# Antibody Fv substitutions against a Burkholderiales rhodanese-related sulfurtransferase

Target sequence: MSTQDILSAATQRAVDAQLPYRGAVTPAEALALLEGDSRIKLVDVRTRAERDWVGVVQIAPAQHLAVQWNLYPEGKPNPQFLEQLREVTNPDDVLLFLCRSGVRSKHAAKLATEHGYTHCFDILEGFEGNKDAAGHRKTVEGWCKAGLPWVGA

Starting Fv, numbered sequentially along each chain: VH: EVQLVESGGGLVQPGGSLRLSCAASGFTDEKYYDHWVRQAPGKGLEWVAYIFPGEKYKSYADSVKGRFTISADTSKNTAYLQMNSLRAEDTAVYYCARRVGPTYSGGTLKLDRGFDYWGQGTLVTVSS VL: DIQMTQSPSSLSASVGDRVTITCRASQSIVDDVAWYQQKPGKAPKLLIYSADQLKSGVPSRFSGSRSGTDFTLTISSLQPEDFATYYCQQSFFFPTTFGQGTKVEIK

This is the structural model for those sequences.
């Protein structure tokens, strides 16, 4: 799929589901976009602990941003999320938000859009995805399940 | 009636400085990007800088980074462009323009609506 | 930076003609293209945004479309007041960039 096809499909998902942000991409689509244009950035909104102990995506460092949606260890919302996002991004940047299973990234994309960001995309399924029936992650969906580049802790 | 009015243009020597102003009136929404766009004589349009007031965010074209500074005074509904270390290639008409940020209209999210308001421009000439 | 290549650079047409101006983006930008009209000595005026959305108050003879990375402004029946230079602009990738312009002259 070309970059145009991916972006068009991602935008159509937002129209079809009336999403409060520009679009939604699968993990494989997100990687293809990041490889196709160095200006596209991934924002990992997981906690520092998740990055340190579970692992991170392996993409070009200049495209790899991290801004916690929740704080560790309390698990509270990060009241500085938007200010911290502004420190590392421009409102016109094309941003792909990633979390563990696709929930926090939707909230982050929505909040950024409400505050002037025009090109926010959610990465569906997240880094690890949801648990299977046995309680394991990385087995049914997500960046890791898709076999995309990542490094563990 | 909505209006943008630029001021502060003029003749300046290379290495000099000017400060441009863009005064806005008649606007009721606070979620605008304030842009500067320039047009050299006989040439096309070139984006220069923007500021997103209230969100404290600024950005610049590579050709002006380090020399130009954009700012805004929301109490006066005015944006400014401080131009330092001016060069001959900075000679242009400078327009201010506004772009509406993301909004809902009829239950649908509208993300990019173009530069829907422009001032009439102010001429900057950089010449010995 | 995204390059927006307009064609033609200029054209001559008669009142009543269908005029088509194209803009090609150097890479995918979805539908984040605006079209502007500029008359001599005046500021640009927005006609079309999001590739095909007509700005309120702009005559319905103006329309926009997209095919892949090719964007088109069409004037269905040219009027005397449409004599101007037209610019496309992309706003998907930073920095926003303009085409070089198309001058429309009346024969």
């Amino acid at each position: 799929m070309s970059t145009q096809d991916i972006l068009s499909a991602a935008t159509q998902r937002a129209v079809d589901a009336q999403l409060p942000y520009r679009g939604a991409v699968t993990p494989a689509e997100a990687l293809a976009l990041l490889e196709g244009d160095s200006r596209i950035k991934l924002v990992d909104v997981r906690t520092r602990a998740e990055r340190d102990w579970v692992g991170v995506v392996q993409i070009a460092p200049a495209q790899h941003l991290a801004v916690q949606w929740n704080l560790y260890p309390e698990g509270k919302p990060n009241p500085q999320f938007l200010e911290q996002l502004r420190e590392v991004t421009n409102p016109d940047d094309v941003l792909l938000f990633l979390c563990r299973s696709g929930v926090r990234s939707k909230h982050a994309a929505k909040l950024a859009t409400e505050h002037g960001y025009t090109h926010c995309f959610d990465i569906l399924e997240g880094f690890e995805g949801n648990k299977d029936a046995a309680g394991h992650r990385k087995t049914v969906e997500g960046w890791c399940k898709a076999g995309l580049p990542w490094v563990g802790a | 009636e909505v209006q943008l009015v630029e001021s502060g243009g003029g003749l300046v020597q290379p290495g000099g400085s000017l400060r441009l102003s863009c005064a806005a009136s008649g606007f009721t929404d606070e979620k605008y990007y304030d842009h500067w766009v320039r047009q050299a004589p006989g040439k096309g349009l070139e984006w220069v800088a923007y500021i997103f007031p209230g969100e404290k965010y600024k950005s610049y074209a590579d050709s002006v980074k380090g020399r130009f500074t954009i700012s805004a005074d929301t109490s006066k509904n005015t944006a400014y462009l401080q131009m330092n270390s001016l060069r001959a290639e900075d000679t242009a008409v400078y327009y201010c323009a506004r772009r509406v940020g993301p909004t809902y209209s009829g239950g649908t999210l509208k993300l990019d609506r173009g530069f829907d308001y422009w001032g009439q421009g102010t001429l900057v000439t950089v010449s010995s | 930076d995204i390059q927006m290549t307009q064609s033609p650079s200029s054209l001559s047409a008669s009142v009543g003609d269908r005029v088509t101006i194209t803009c090609r983006a150097s890479q995918s930008i979805v539908d984040d293209v605006a079209w502007y009209q500029q008359k001599p000595g005046k500021a640009p005026k927005l006609l079309i945004y999001s590739a095909d959305q007509l700005k309120s108050g702009v005559p319905s003879r103006f329309s926009g479309s997209r095919s892949g990375t090719d964007f088109t402004l069409t004037i269905s029946s040219l009027q005397p007041e449409d004599f101007a230079t037209y610019y496309c602009q992309q706003s998907f990738f930073f920095p926003t960039t303009f085409g070089q312009g198309t001058k429309v002259e009346i024969k």

All structures and binding outcomes here come from prediction, not measurement.

## Heavy Tyr33 to Phe, heavy Leu109 to Ile, light Ser28 to Thr

Predicted binding is essentially unchanged, and the starting design stays. Heavy Phe33 lacks the hydroxyl that bonded to the target's Gly116 backbone, heavy Ile109 loses target Tyr21, and light Thr28 no longer hydrogen-bonds to target Gln4. A new bond from light Asp32 to target His119 may compensate.

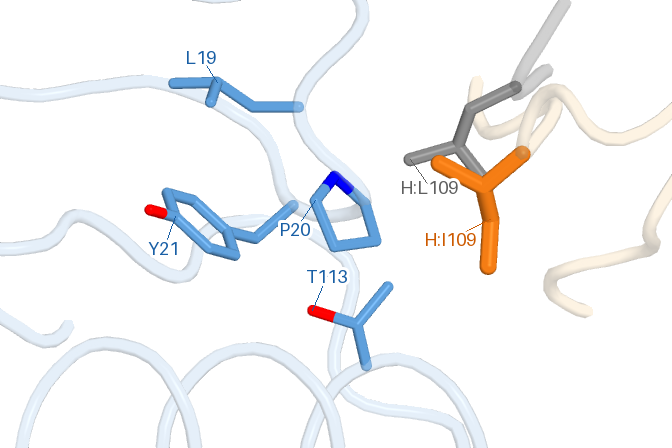
Heavy Leu109 (old side chain, gray) to Ile (new, orange), with target Pro20, Tyr21 and Thr113 in blue. These views use one predicted model apiece and draw its polar contacts as dashes; a bond that most other predictions lack is treated as absent in the text.

## Heavy Leu109 to Tyr, heavy Leu111 to Met, light Phe93 to Ile

This mutant ranks far worse, with no reliable binding mode. The CDR-H3 leucines had covered target Pro20, Tyr21, Arg22 and Thr113, while light Phe93 lay against target Asp37, Arg39, Ile40 and Val94. The substitutions' effects cannot be separated.

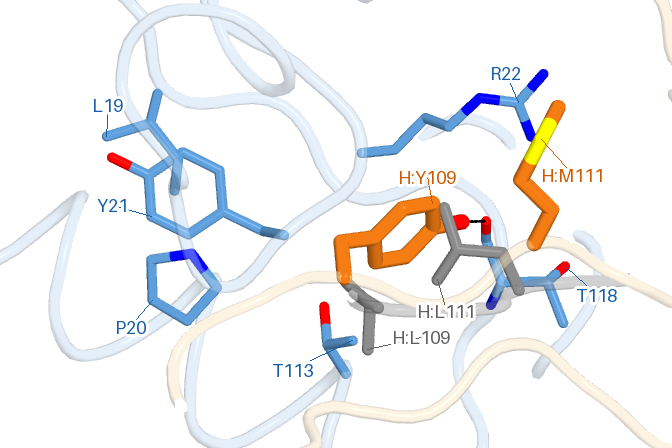
Heavy Leu109 to Tyr and Leu111 to Met, with target Pro20, Tyr21 and Arg22.

## Light Phe92 to Tyr

Tyrosine makes predicted binding much weaker and the docking uncertain. Phe92, in CDR-L3, nestles among target Leu7, Arg22, Val94, His119 and Phe121, a partly hydrophobic site that may not accommodate a hydroxyl.

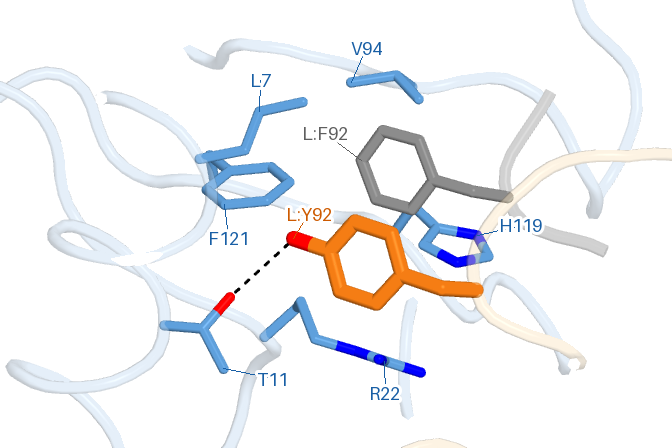
Light Phe92 to Tyr, with target Leu7, Val94 and Phe121.

## Heavy Phe52 to Thr

The threonine mutant is a far poorer predicted binder and cannot be placed reliably. The CDR-H2 ring rests on target His115 and Gly116, which a short, branched side chain probably cannot cover.

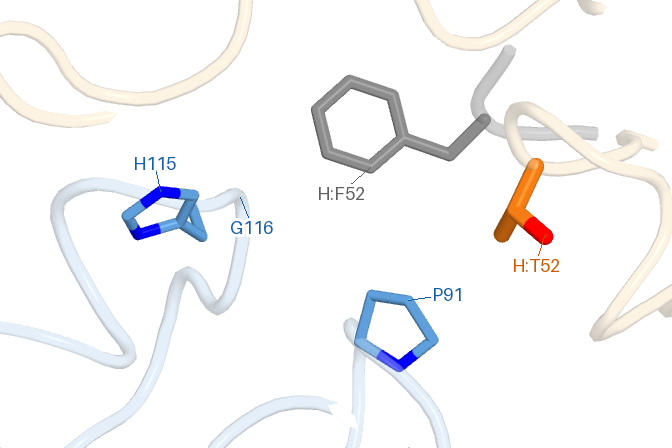
Heavy Phe52 to Thr, with target His115 and Gly116.

## Light Ser28 to Asn

Asparagine is expected to hurt. This CDR-L1 position trades its hydrogen bond to target Gln4 for one to the Thr3 backbone and adds contact with Leu7. These changes do not clearly explain the decline.

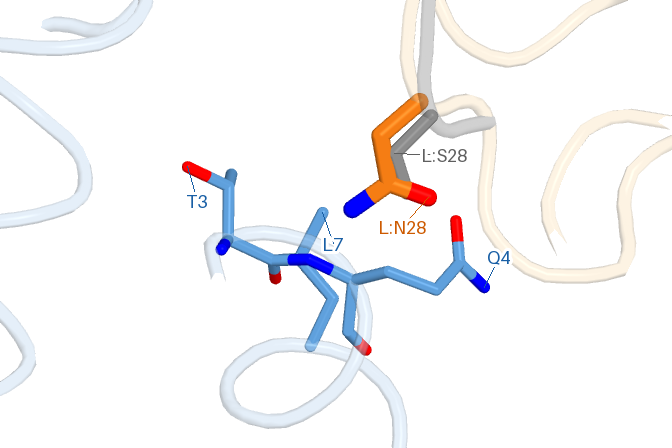
Light Ser28 to Asn, with target Thr3, Gln4 and Leu7.

## Light Ser91 to Gly, light Phe93 to Tyr

Together these substitutions rank far worse, leaving no dependable model of the complex. Ser91 had bonded through its backbone to target His119. Glycine may loosen CDR-L3, or the added hydroxyl may fit poorly near target Ile40 and Val94.

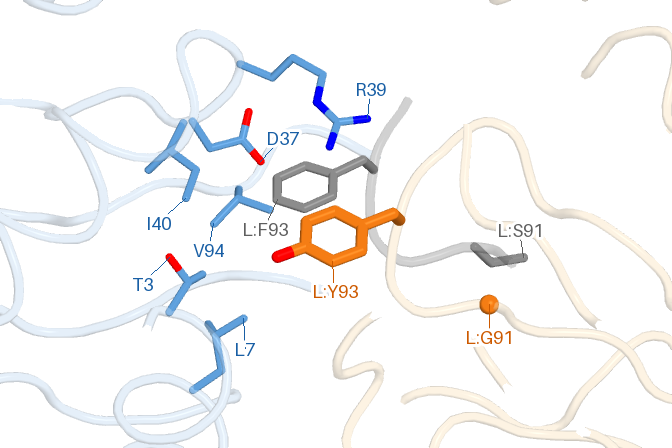
Light Phe93 to Tyr and Ser91 to Gly, with target Arg39, Ile40 and Val94.

## Heavy Leu111 to Phe, light Ser28 to Ile, light Phe92 to Leu

Predicted binding is far weaker, and the orientation is unresolved. Leucine may underfill the site of light Phe92, though added bulk beside target Arg22 or lost polarity beside target Gln4 could also contribute.

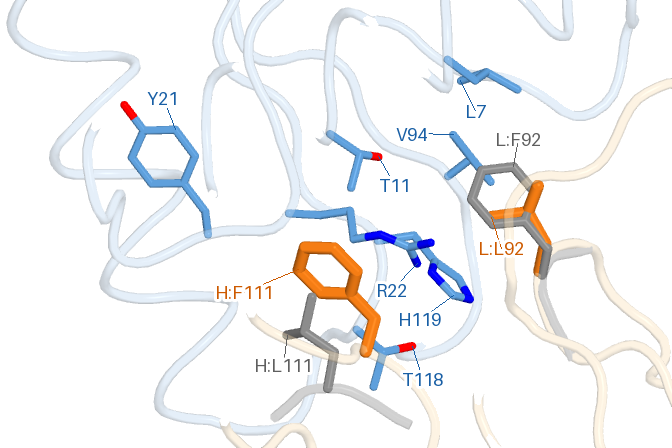
Light Phe92 to Leu and heavy Leu111 to Phe, overlaid on the earlier pose, with target Arg22 and His119.

## Heavy Phe52 to Met

With methionine, the Fv is expected to be a weaker binder. It keeps target Gly116 but loses His115, and although light Arg66 gains a bond to target Ser8, packing on target Pro91 and Arg22 thins. As with threonine, the flat ring seems hard to replace.

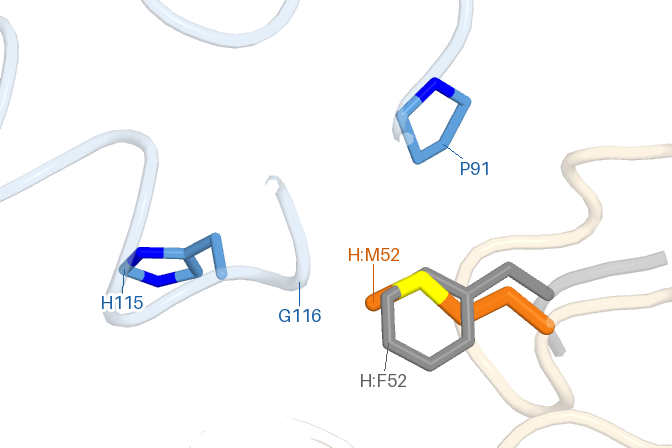
Heavy Phe52 to Met, with target His115 and Gly116.

## Heavy Tyr50 to Trp

Tryptophan ranks far worse and yields no convincing pose. Tyr50, in CDR-H2, lies against target Asp92, where the larger indole may crowd the loop.

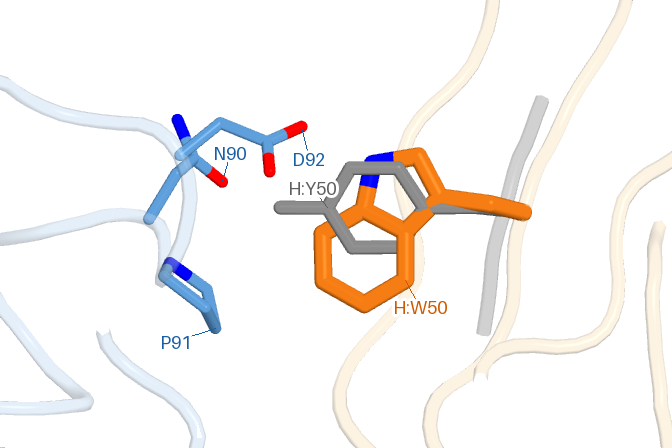
Heavy Tyr50 to Trp, with target Pro91 and Asp92.

## Heavy Tyr104 to Glu, light Phe92 to Val

This pair gives a much poorer predicted binder with no settled position. Heavy Tyr104 only grazed target Pro20, so shrinking the extensively packed light Phe92 is the likelier, though untested, cause.

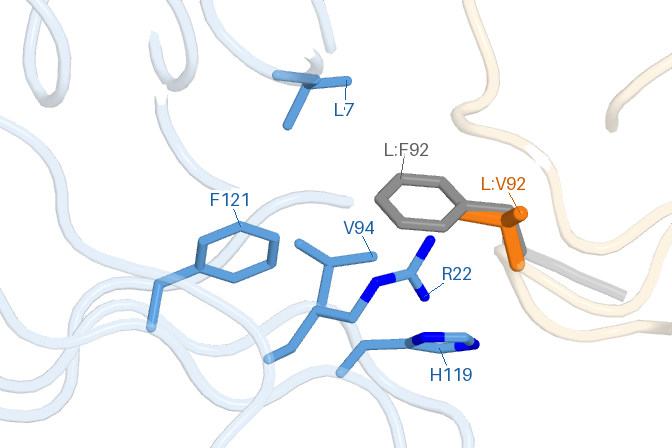
Light Phe92 to Val, overlaid on the earlier pose, with target Leu7, Val94 and His119.

## Heavy Arg113 to Phe, light Phe94 to Ser

The mutant ranks better and becomes the best design so far. Heavy Arg113 had no stable partner, whereas phenylalanine packs against target Arg22, Thr118 and His119, plausibly helped by removing a positive charge near Arg22. Light Ser94 keeps contact with target Asp92, offering it a polar neighbour. Light Phe92 loses its Arg22 contact and His119 hydrogen bond. Neither substitution is tested alone.

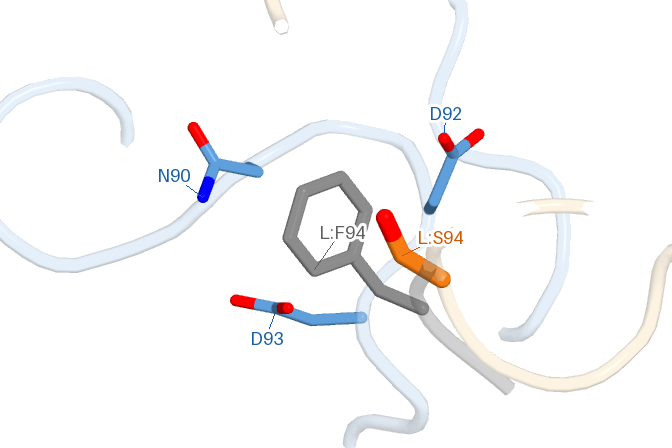
Light Phe94 to Ser, with target Asn90, Asp92 and Asp93.

## Heavy Phe52 to Gln, light Val30 to Arg, light Asp32 to Glu

Predicted binding is much weaker than for the best design so far, and no trustworthy complex emerges. The ring on target Gly116 is gone, a charge replaces the valine on target Leu7, and the longer acid may misalign the salt bridge to target Arg22. Any could be responsible.

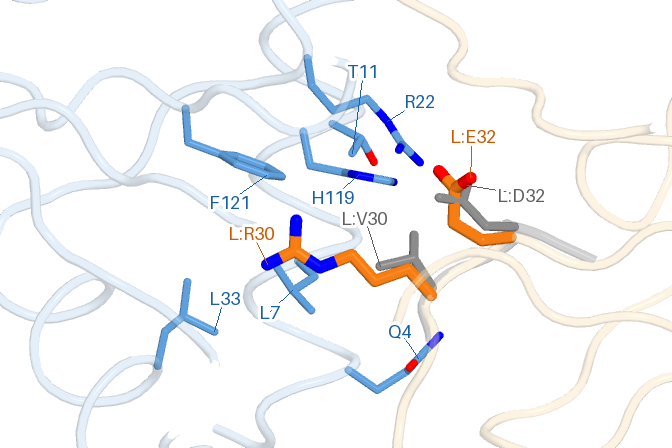
Light Val30 to Arg and Asp32 to Glu, overlaid on the earlier pose, with target Leu7 and Arg22.

## Light Val30 to Ile

Isoleucine is expected to help and is carried forward. It keeps target Leu7 and reaches Arg22, although the backbone bond to target Gln4 disappears. The extra carbon probably fills space between the target's first helix and the Arg22 loop.

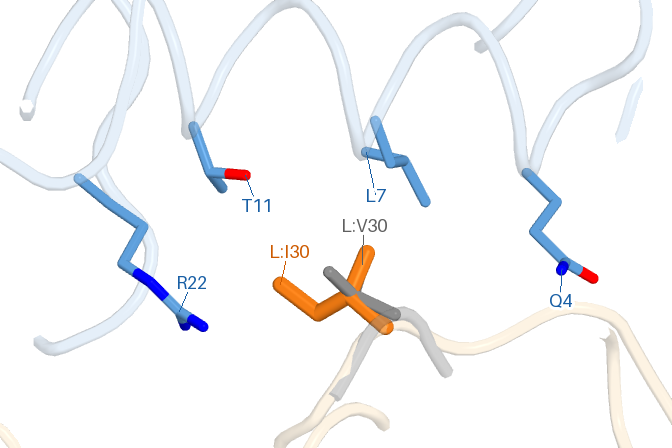
Light Val30 to Ile, with target Gln4, Leu7 and Arg22.

## Heavy Tyr33 to His, heavy Leu109 to Phe, light Ser28 to Gly

The combination ranks far worse. Heavy His33 keeps the bond to target Gly116 but loses Pro91, heavy Phe109 loses target Pro20 and Tyr21, and light Gly28 only brushes the target's first helix. Thinner packing across these sites may account for the drop.

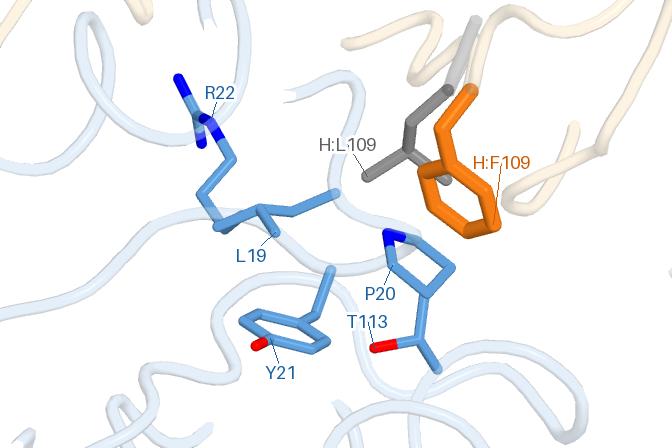
Heavy Leu109 to Phe, with target Pro20, Tyr21 and Thr113.

## Heavy Glu55 to Gly, light Ser91 to Phe, light Thr96 to Phe

Predicted binding is stronger, making this the best design so far. Light Phe96 newly packs against target Asp92, while light Phe91, like serine, hardly meets target His119. Heavy Glu55 had already lost its initial salt bridge to target Arg86, and glycine adds no contact. Heavy Tyr57 and Tyr104 gain bonds to the target backbone at Arg86 and Pro20, respectively, so the benefit may be partly indirect and cannot be assigned to one substitution.

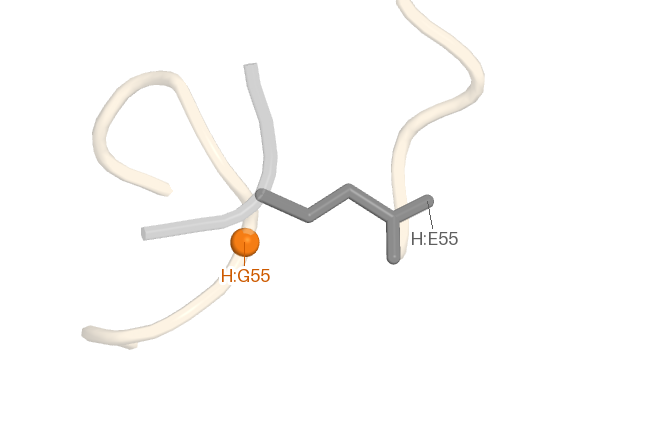
Heavy Glu55 to Gly, with no target residue close enough to draw.

## Heavy Leu109 to Pro

Proline gives a poorer predicted binder. It loses target Tyr21, but so did isoleucine in a mutant that held its rank. Its rigid backbone may instead shift CDR-H3 and the wider interface, since heavy Pro102 leaves target Thr113 and heavy Tyr57 leaves target Arg86.

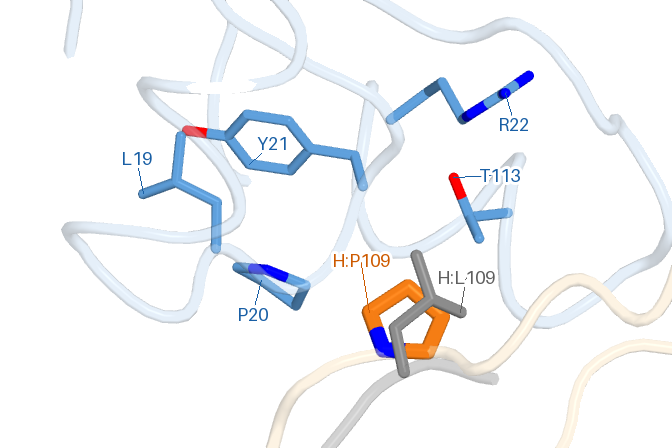
Heavy Leu109 to Pro, with target Pro20, Tyr21 and Thr113.

## Heavy Tyr104 to Ile, heavy Phe113 to Tyr

These substitutions are expected to hurt. Heavy Ile104 keeps target Glu114 but loses both packing and hydrogen bonding at Pro20. Heavy Tyr113 adds bonds to target Arg22 and the Thr118 backbone, while heavy Leu111 loses Arg22. The new polar contacts apparently do not outweigh the losses.

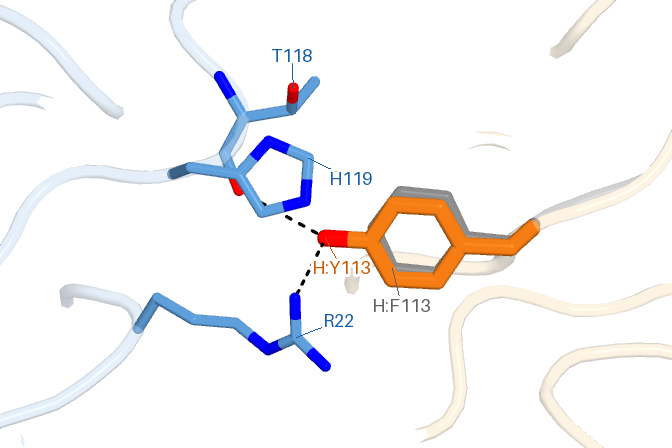
Heavy Phe113 to Tyr, with target Arg22, Thr118 and His119.

## Final design and target preferences

The best design overall carries heavy Gly55 and Phe113 with light Ile30, Phe91, Ser94 and Phe96. It ranks far better than the start, with a confidently predicted interface.

Final sequence: VH: EVQLVESGGGLVQPGGSLRLSCAASGFTDEKYYDHWVRQAPGKGLEWVAYIFPGGKYKSYADSVKGRFTISADTSKNTAYLQMNSLRAEDTAVYYCARRVGPTYSGGTLKLDFGFDYWGQGTLVTVSS VL: DIQMTQSPSSLSASVGDRVTITCRASQSIIDDVAWYQQKPGKAPKLLIYSADQLKSGVPSRFSGSRSGTDFTLTISSLQPEDFATYYCQQFFFSPFTFGQGTKVEIK

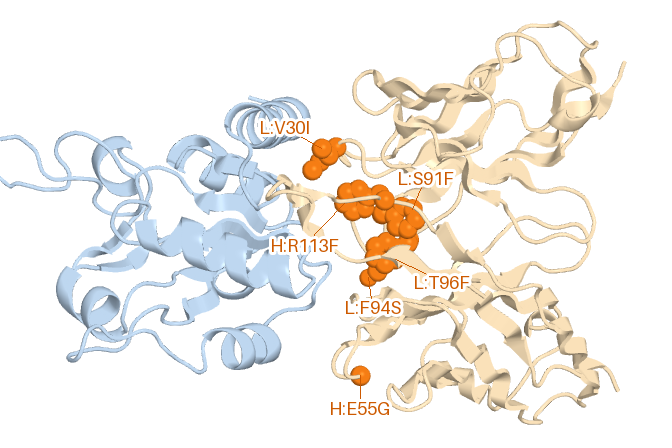
The final complex, with the target pale blue, the binder pale orange and side chains that differ from the start as orange spheres.

Around target Arg22 and His119, the predictions favor nonpolar packing from light Ile30, light Phe92, heavy Leu111 and heavy Phe113, with light Asp32 supplying a salt bridge. Near target Pro91 and Gly116 they favor aromatic rings, with heavy Phe52 packing and heavy Tyr33 and Tyr57 bonding to the target backbone. Target Asp92 is met by hydrogen bonds from heavy Tyr50 and light Ser94 and by the ring of light Phe96. Heavy Tyr104 and Leu109 cover target Pro20, and light Phe93 covers target Arg39 and Val94. Support for heavy Phe113 and light Ser94 and Phe96 comes only from combined substitutions.

The predictions disfavor a hydroxyl on light Phe92, threonine or methionine at heavy 52, tryptophan at heavy 50, proline at heavy 109 and asparagine at light 28. With less certainty, they also argue against shrinking light Phe92 or replacing light Phe93.